The starting design is a 123-residue nanobody modelled against a largely helical surface of its target, a recombinase domain-containing protein, of which this sequence may be a single domain.

Target sequence: MEAATEAILQFLVNKRYIGRRHFPEKKLISSRTKWLSKEERRAFEKEYKTLLSENYLTRTKKRTGKGTEWHIALNPRKIREIYEVL

Starting design: EVQLVESGGRLVRTGGSLRLSCAASGFTFSISDIGWFRQAPGKEREVVAAIWASDGTGTHASFVKGRFTISRDNAKNTVYLQMNSLKPEDTAVYYCAAYVPDPYIPGVETLYWGQGTQVTVSS

The predicted pose of the binder on its target:
Amino acid sequence: MEAATEAILQFLVNKRYIGRRHFPEKKLISSRTKWLSKEERRAFEKEYKTLLSENYLTRTKKRTGKGTEWHIALNPRKIREIYEVL
Amino acid sequence: EVQLVESGGRLVRTGGSLRLSCAASGFTFSISDIGWFRQAPGKEREVVAAIWASDGTGTHASFVKGRFTISRDNAKNTVYLQMNSLKPEDTAVYYCAAYVPDPYIPGVETLYWGQGTQVTVSS
Repeated sequence: MEAATEAILQFLVNKRYIGRRHFPEKKLISSRTKWLSKEERRAFEKEYKTLLSENYLTRTKKRTGKGTEWHIALNPRKIREIYEVL
Repeated sequence: EVQLVESGGRLVRTGGSLRLSCAASGFTFSISDIGWFRQAPGKEREVVAAIWASDGTGTHASFVKGRFTISRDNAKNTVYLQMNSLKPEDTAVYYCAAYVPDPYIPGVETLYWGQGTQVTVSS
């Protein structure tokens, strides 16, 4: 598991963004990827797409002061699997 | 003023362990993301590990997989890097760095660097 992916999942677990409680996707990704090289970023992006496609994360669009942005949460049906890889 | 002071770097044998410390002052440590970087002779500075203020999560570069651990002690304004199973290729100057939030401009952070501590791993 890529370091940035682990950092994102750990944040969502620690702050309890599970099910209905969502966090701004861009803000979290920007924060957790700011130290990465280009190669590490590409590896992260591939792994992150897999998390979305396999439903480890849920996404919803929410209105903000700057328009509509995606927000993410952990899928409660996948929590056991998420804890096993952390 | 903002200061980051690394310590703990020394000569060790291959397979040995070290603990680096980064003492911080002059800024609000508890809200700042902290990272460890290294620069080997003839190479670019590279990230080793980072710890996030928002939740205390630590992450590590793949090349230190399972060998290094970042941690922080907010009471002491100090970040640590525990380095185990050291290899000659870990020889470098190790720097701590902080992204310090601007007190007046929301969403702006300034990157500050320490002066570095030398780690040398002998064969």

Residues are numbered sequentially along each chain, not by an antibody scheme. All structures and binding changes here come from computation, not from measurements in the lab.

The binder gathers Phe37 and Val47 of its framework, Trp52 of CDR2 and Tyr99 of CDR3 around Trp35, a loop residue of the target. The neighbouring target Lys34 forms salt bridges with binder Asp33 and Glu109. Further along CDR2, Ser54 and Asp55 meet target Lys15 and Arg32, while Thr57 and Thr59 rest against target Gln10 and Ala7. Each mutant is compared with its parent, the best design up to that point.

The first mutant changes binder Ala50 to Lys, at a CDR2 position that only grazes target Trp35. Should this change be adopted, the target is predicted to be held far more weakly. No reliable bound arrangement emerges, so there are no new contacts to inspect. A long, charged side chain probably has neither room nor a partner beside the tryptophan ring. The starting design remains the parent.

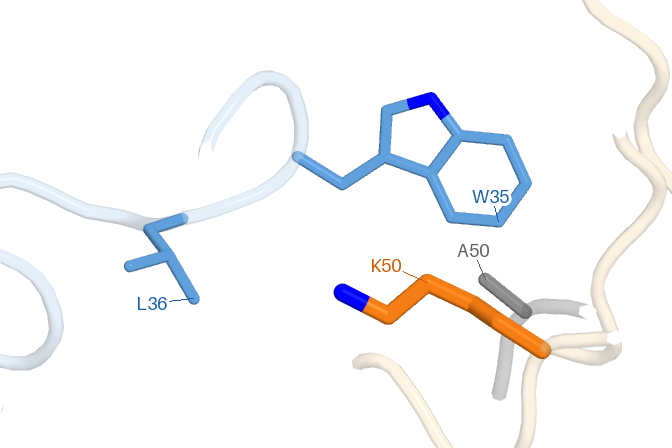
Binder Ala50 to Lys, with the old side chain in gray, the new one in orange, and target Trp35 and Leu36 in blue. Only one of the repeated predictions is pictured each time, with dashes for its possible hydrogen bonds; the discussion ignores those that don't recur across predictions.

In CDR1, binder Asp33 lies against target Lys34 and pairs with its charge. Consider Asp33 to Ser, which tends to worsen predicted binding. The mutant cannot be placed on the target with confidence. Serine is polar but neutral, so the likely cost is the salt bridge, and Asp33 stays.

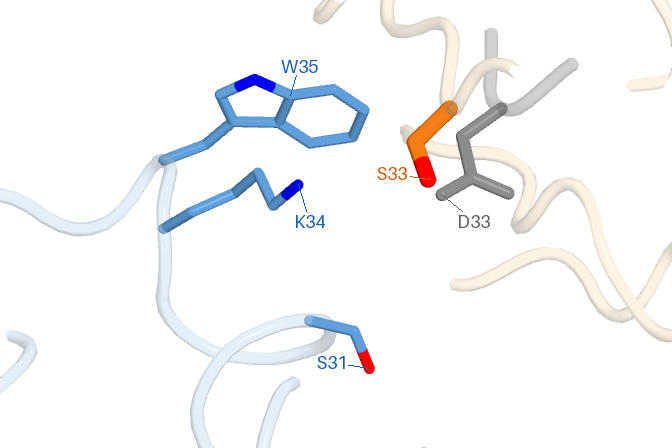
Binder Asp33 to Ser, beside target Ser31, Lys34 and Trp35.

Binder Gly35, also in CDR1, makes only glancing contact with target Trp35 (the shared number is a coincidence). If Gly35 to Ala is introduced, binding is expected to improve greatly. The new methyl group sits against the tryptophan, and elsewhere binder Thr59 gains a contact with target Glu6. Glycine has no side chain and probably leaves a small gap that one methyl fills. This mutant becomes the parent.

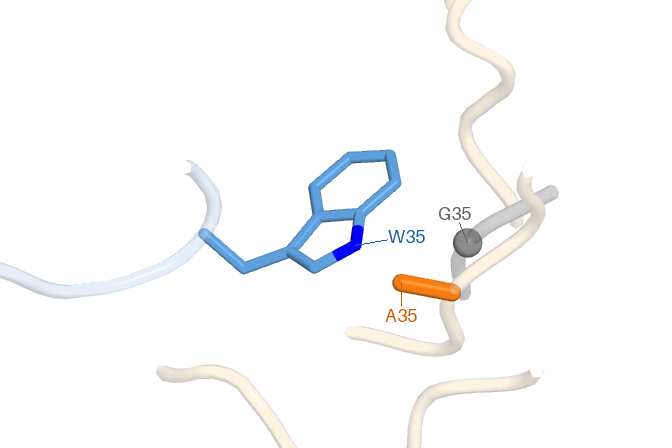
Binder Gly35 to Ala, beside target Trp35.

The next change is Ser54 to Phe in the binder's CDR2. The serine has a backbone hydrogen bond with target Lys15 and also hydrogen bonds to target Arg32. The computed affinity of this mutant, set against the parent, comes out far behind. Its placement is uncertain, but a large ring plausibly crowds a site that suits compact side chains. The change is dropped.

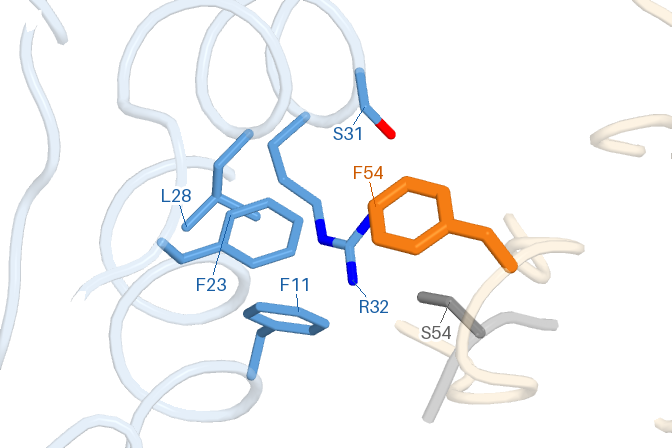
Binder Ser54 to Phe, among target Phe11, Phe23, Leu28, Ser31 and Arg32.

In the parent, binder Asp55 leans on target Phe11, hydrogen bonds to Asn14 and forms a salt bridge with Arg32. With Asp55 to Tyr in place, modelled binding is much weaker, and no dependable complex results. Tyrosine might seem a natural partner for the target's phenylalanine, but the added bulk and lost negative charge probably outweigh any aromatic contact. Asp55 is kept.

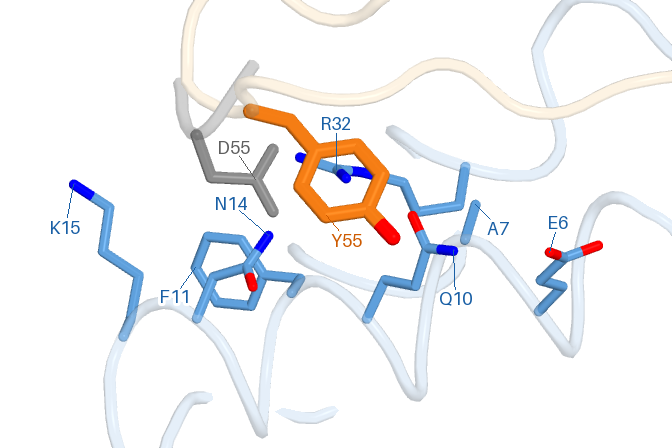
Binder Asp55 to Tyr, laid onto the parent's pose, near target Phe11, Asn14, Lys15 and Arg32.

From CDR3, binder Leu111 presses against target Trp35. Should Leu111 to Gln be adopted, the predicted hold on the target becomes far weaker. How the mutant would sit is unresolved. Glutamine is close to leucine in size, which suggests that the trouble is its polar amide, costly to take out of water and set against a ring. The parent stands.

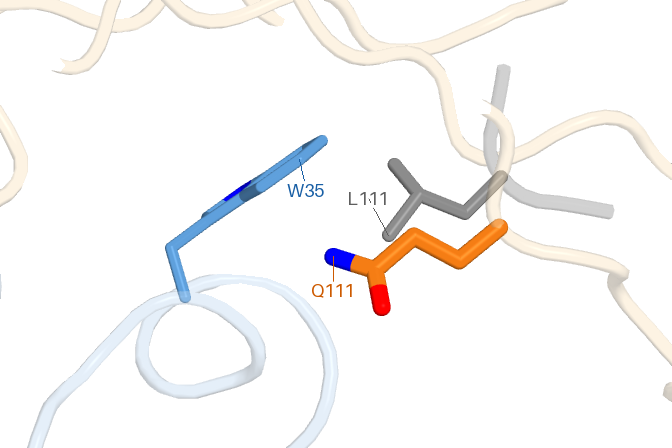
Binder Leu111 to Gln, beside target Trp35.

Binder Ala35 now rests its methyl group on target Trp35. Consider Ala35 to Ile, which is predicted to worsen binding sharply. No trustworthy structure of the pair is obtained. If the gap here is only about the size of a methyl, a branched isoleucine would overfill it, however well its hydrophobic character suits the ring. Alanine stays.

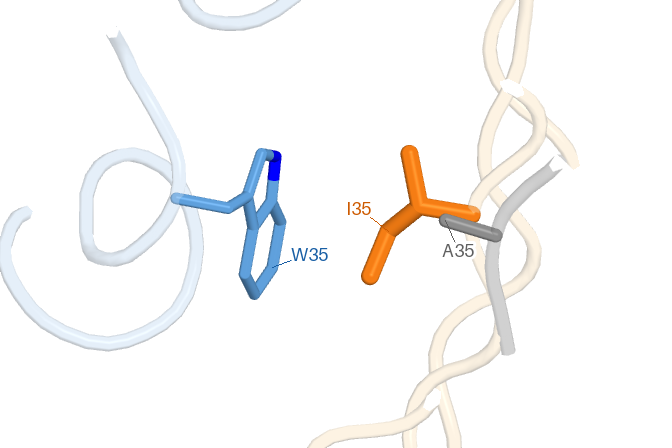
Binder Ala35 to Ile, with target Trp35.

Another mutant changes binder Ala35 to Pro, at the same contact with target Trp35. If proline is introduced, binding is expected to weaken greatly. Again the binder finds no convincing position. Proline is fairly small, but it restricts the backbone and lacks an amide hydrogen, so it may distort the strand that presents this residue. The change is not carried forward.

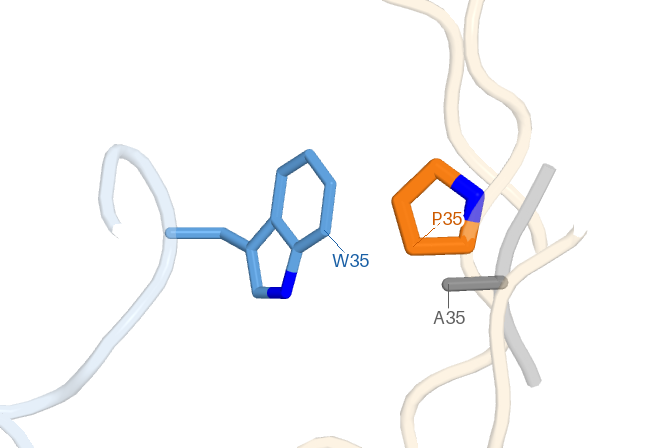
Binder Ala35 to Pro, with target Trp35.

Leu111 to Tyr puts an aromatic ring where the binder's leucine meets target Trp35. Set against the parent, this mutant's predicted affinity comes out far behind. Its contacts cannot be read with confidence. Tyrosine is both larger and more polar than leucine, and together with the glutamine result this suggests a need for a nonpolar side chain of moderate size. Leu111 remains.

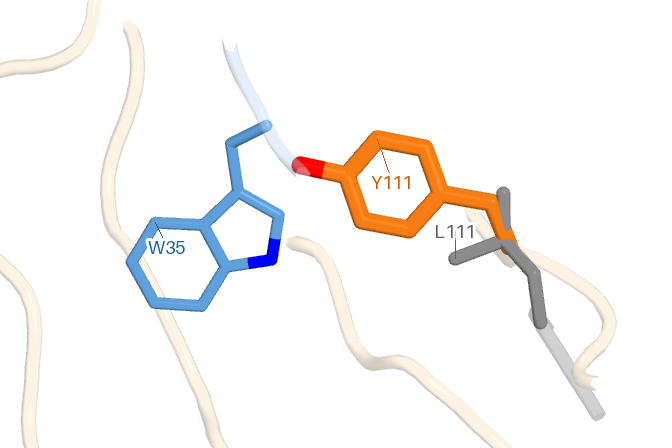
Binder Leu111 to Tyr, next to target Trp35.

Binder Tyr99 in CDR3 lies against both Lys34 and Trp35 of the target. With Tyr99 to Trp in place, computed binding is about the same as for the parent. The new ring keeps both partners, but binder Ala35 and Phe37 lose their packing against target Trp35, while binder Thr59 trades target Glu6 for Ala3 and Trp35. The interface seems to shift around the larger ring, with gains offsetting losses. The parent keeps its tyrosine.

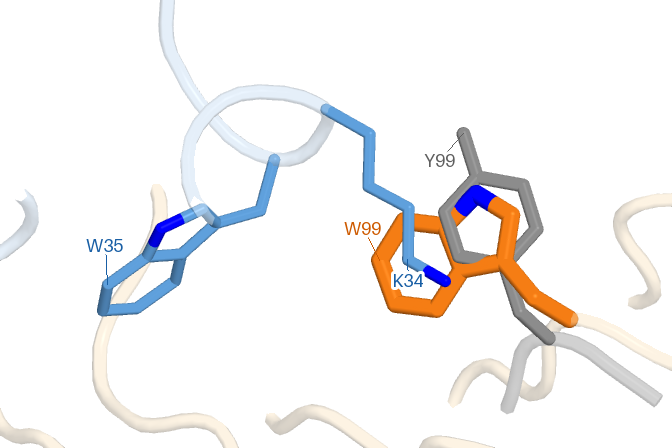
Binder Tyr99 to Trp, with target Lys34 and Trp35.

Asp55 to Arg reverses the charge of the binder residue that touches target Phe11 and Asn14 and pairs with Arg32. Should it be adopted, the target is expected to be held far more weakly. No bound arrangement is well supported. The likely reason is that a long, positive side chain gives up the salt bridge and faces like charges on target Arg32 and Lys15. Aspartate is retained.

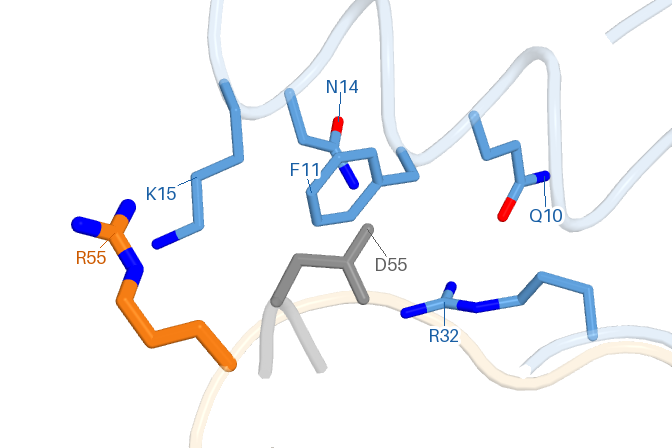
Binder Asp55 to Arg, laid onto the parent's pose, near target Gln10, Phe11, Asn14, Lys15 and Arg32.

Binder Ala98 in CDR3 only brushes target Trp35. Consider Ala98 to Val, which tends to worsen modelled binding. Valine makes no more of the tryptophan than alanine does, so the contacts do not explain the loss. The extra bulk may disturb the base of the binder's own loop. Ala98 stays.

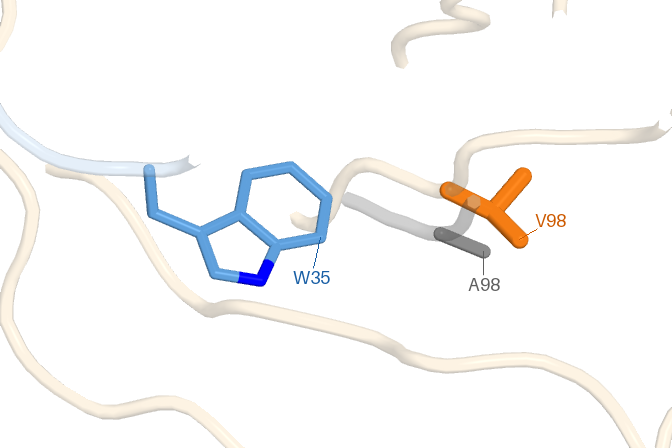
Binder Ala98 to Val, near target Trp35.

Ser54 to Asp places a negative charge where the binder's serine hydrogen bonds to target Arg32 and has a backbone hydrogen bond with Lys15. If this change is introduced, binding is predicted to improve. Aspartate keeps the backbone bond, forms a salt bridge with Arg32 and adds contact with target Phe11. A compact acid plausibly suits this positive patch, although new contacts alone do not tell us how much each is worth. This mutant, which also carries Ala35, becomes the parent.

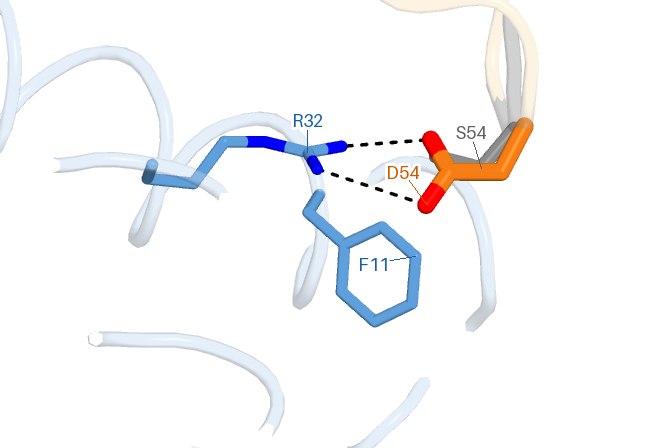
Binder Ser54 to Asp, with target Phe11 and Arg32.

Nearby in CDR2, Thr57 to Val replaces a binder residue that rests on target Gln10. The computed affinity of the mutant, set against the parent, comes out ahead. Valine touches the same glutamine, so no new contact accounts for the gain. It has nearly the shape of threonine, with a methyl in place of the hydroxyl, and may simply be easier to bury. Val57 joins the parent.

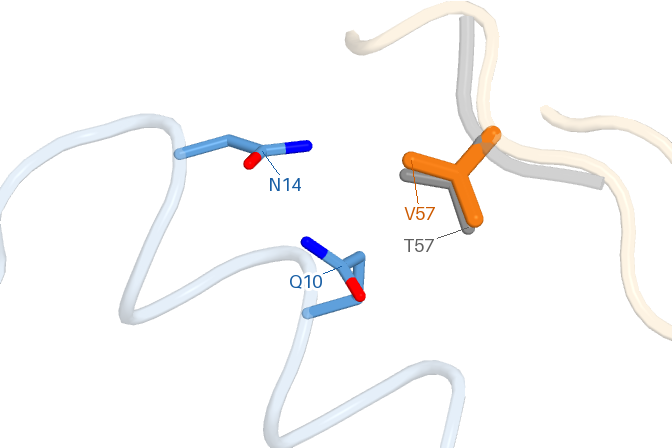
Binder Thr57 to Val, with target Gln10 and Asn14.

In this parent, binder Asp55 still touches target Phe11 and pairs with Arg32. With Asp55 to Trp in place, predicted binding is far weaker. The tryptophan lies against target Asn14 and Lys15 instead, and binder Trp52 picks up contact with target Ser31. That packing apparently cannot replace what aspartate supplies. Tyrosine, arginine and tryptophan all add bulk as well as removing the negative charge, so the two effects cannot be separated. Asp55 stays.

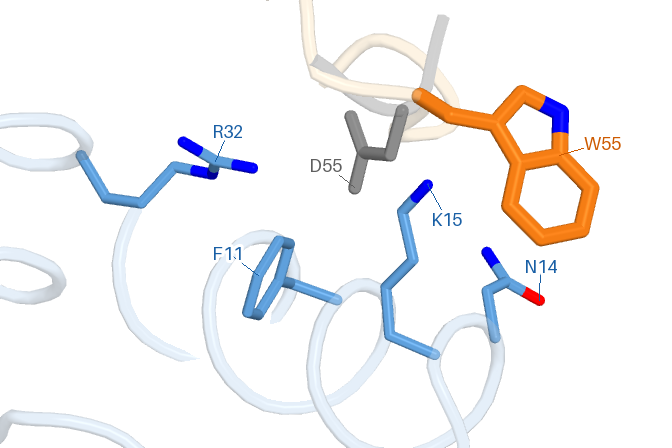
Binder Asp55 to Trp, among target Phe11, Asn14, Lys15 and Arg32.

Binder Ile34 in CDR1 has only marginal contact with target Trp35. Should Ile34 to Leu be adopted, the target is predicted to be held more tightly. Leucine's contact is just as marginal, leaving the gain unexplained at the interface. It may pack differently within the nanobody and help position its neighbours, Asp33 and Ala35. Leu34 is carried forward in the new parent.

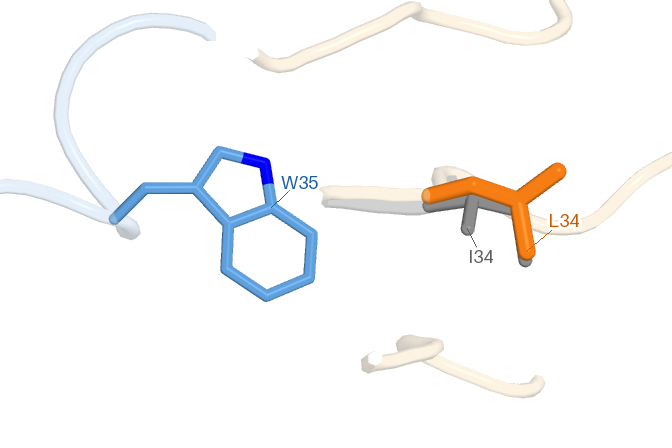
Binder Ile34 to Leu, near target Trp35.

Binder Asp54 touches target Phe11, pairs with Arg32 and has its backbone hydrogen bond with Lys15. Consider the reversion Asp54 to Ser, which tends to leave predicted binding alone. Serine keeps the backbone bond and returns to a plain hydrogen bond with Arg32, without the Phe11 contact. Aspartate's earlier advantage does not show now that Val57 and Leu34 are present, so its value may depend on the rest of the binder. The parent keeps Asp54.

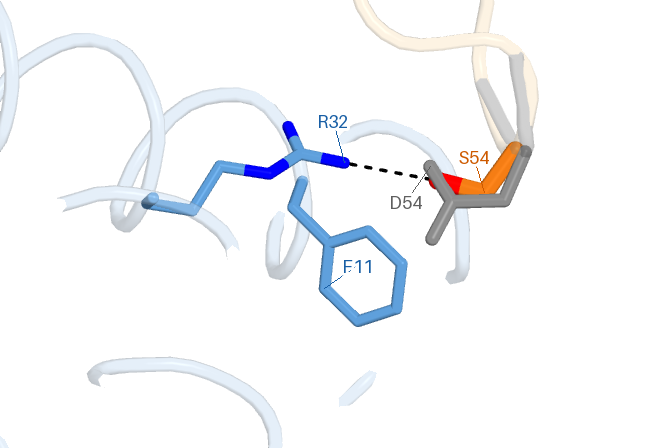
Binder Asp54 to Ser, with target Phe11 and Arg32.

In CDR3, binder Glu109 forms a salt bridge with target Lys34. If Glu109 to Trp is introduced, binding is expected to weaken. The tryptophan only skims the lysine, so the binder probably gives up a charge pair and gets little packing in return. This echoes the result at binder Asp33, the other acid facing the same lysine. Glu109 is kept.

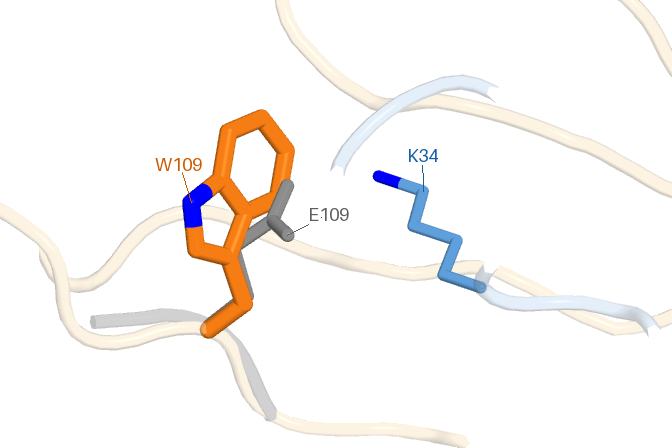
Binder Glu109 to Trp, beside target Lys34.

Asp54 to Ala trims to a methyl the binder side chain that meets target Phe11 and Arg32. The predicted affinity of this mutant, set against the parent, comes out about even. Only the backbone hydrogen bond with target Lys15 remains. In this parent the side-chain contacts appear dispensable, perhaps because binder Asp55 already supplies a partner for target Arg32. The parent is unchanged.

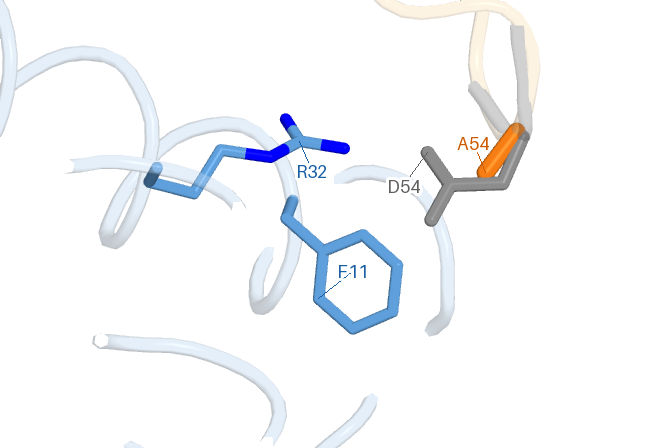
Binder Asp54 to Ala, with target Phe11 and Arg32.

The best design overall combines Ile34 to Leu, Gly35 to Ala, Ser54 to Asp and Thr57 to Val. It is predicted to bind far better than the starting design, and its interface is modelled with confidence.

Final design: EVQLVESGGRLVRTGGSLRLSCAASGFTFSISDLAWFRQAPGKEREVVAAIWADDGVGTHASFVKGRFTISRDNAKNTVYLQMNSLKPEDTAVYYCAAYVPDPYIPGVETLYWGQGTQVTVSS

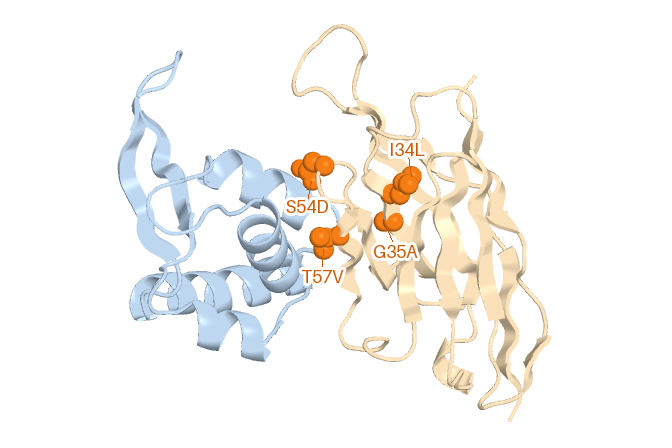
The whole final complex, with the target in pale blue, the binder in pale orange, and the side chains that differ from the start as orange spheres.

Above all, the predictions favor a binder that offers target Trp35 a close-fitting, largely nonpolar pocket, lined here by binder Ala35, Phe37, Val47, Ala50, Trp52, Ala97, Tyr99 and Leu111. Fit seems to matter as much as hydrophobicity. Binder position 35 does best with alanine, well ahead of glycine, isoleucine and proline, and position 111 with leucine, while position 99 accepts either tyrosine or tryptophan. The changes to avoid around this pocket also include lysine at 50, valine at 98, and glutamine or tyrosine at 111.

Beside the pocket, the predictions favor acids facing the target's positive charges: binder Asp33 and Glu109 for target Lys34, and binder Asp55 for target Arg32. Every replacement tried for these three lowers computed binding, most severely the large aromatic or positive side chains at 55. Binder position 54 appears chiefly to need a small residue that keeps the backbone hydrogen bond with target Lys15. Aspartate, serine and alanine all serve there in the final design, whereas phenylalanine fares very badly in an earlier parent.

Along the target helix that carries Glu6, Ala7 and Gln10, binder Val57 and Thr59 provide packing, and binder Lys65 pairs with target Glu6. Only position 57 of these is tested, and valine is favored over threonine. That change, like leucine at binder position 34, improves predicted binding without adding a contact, so conservative changes deserve a look even where no new interaction is in sight.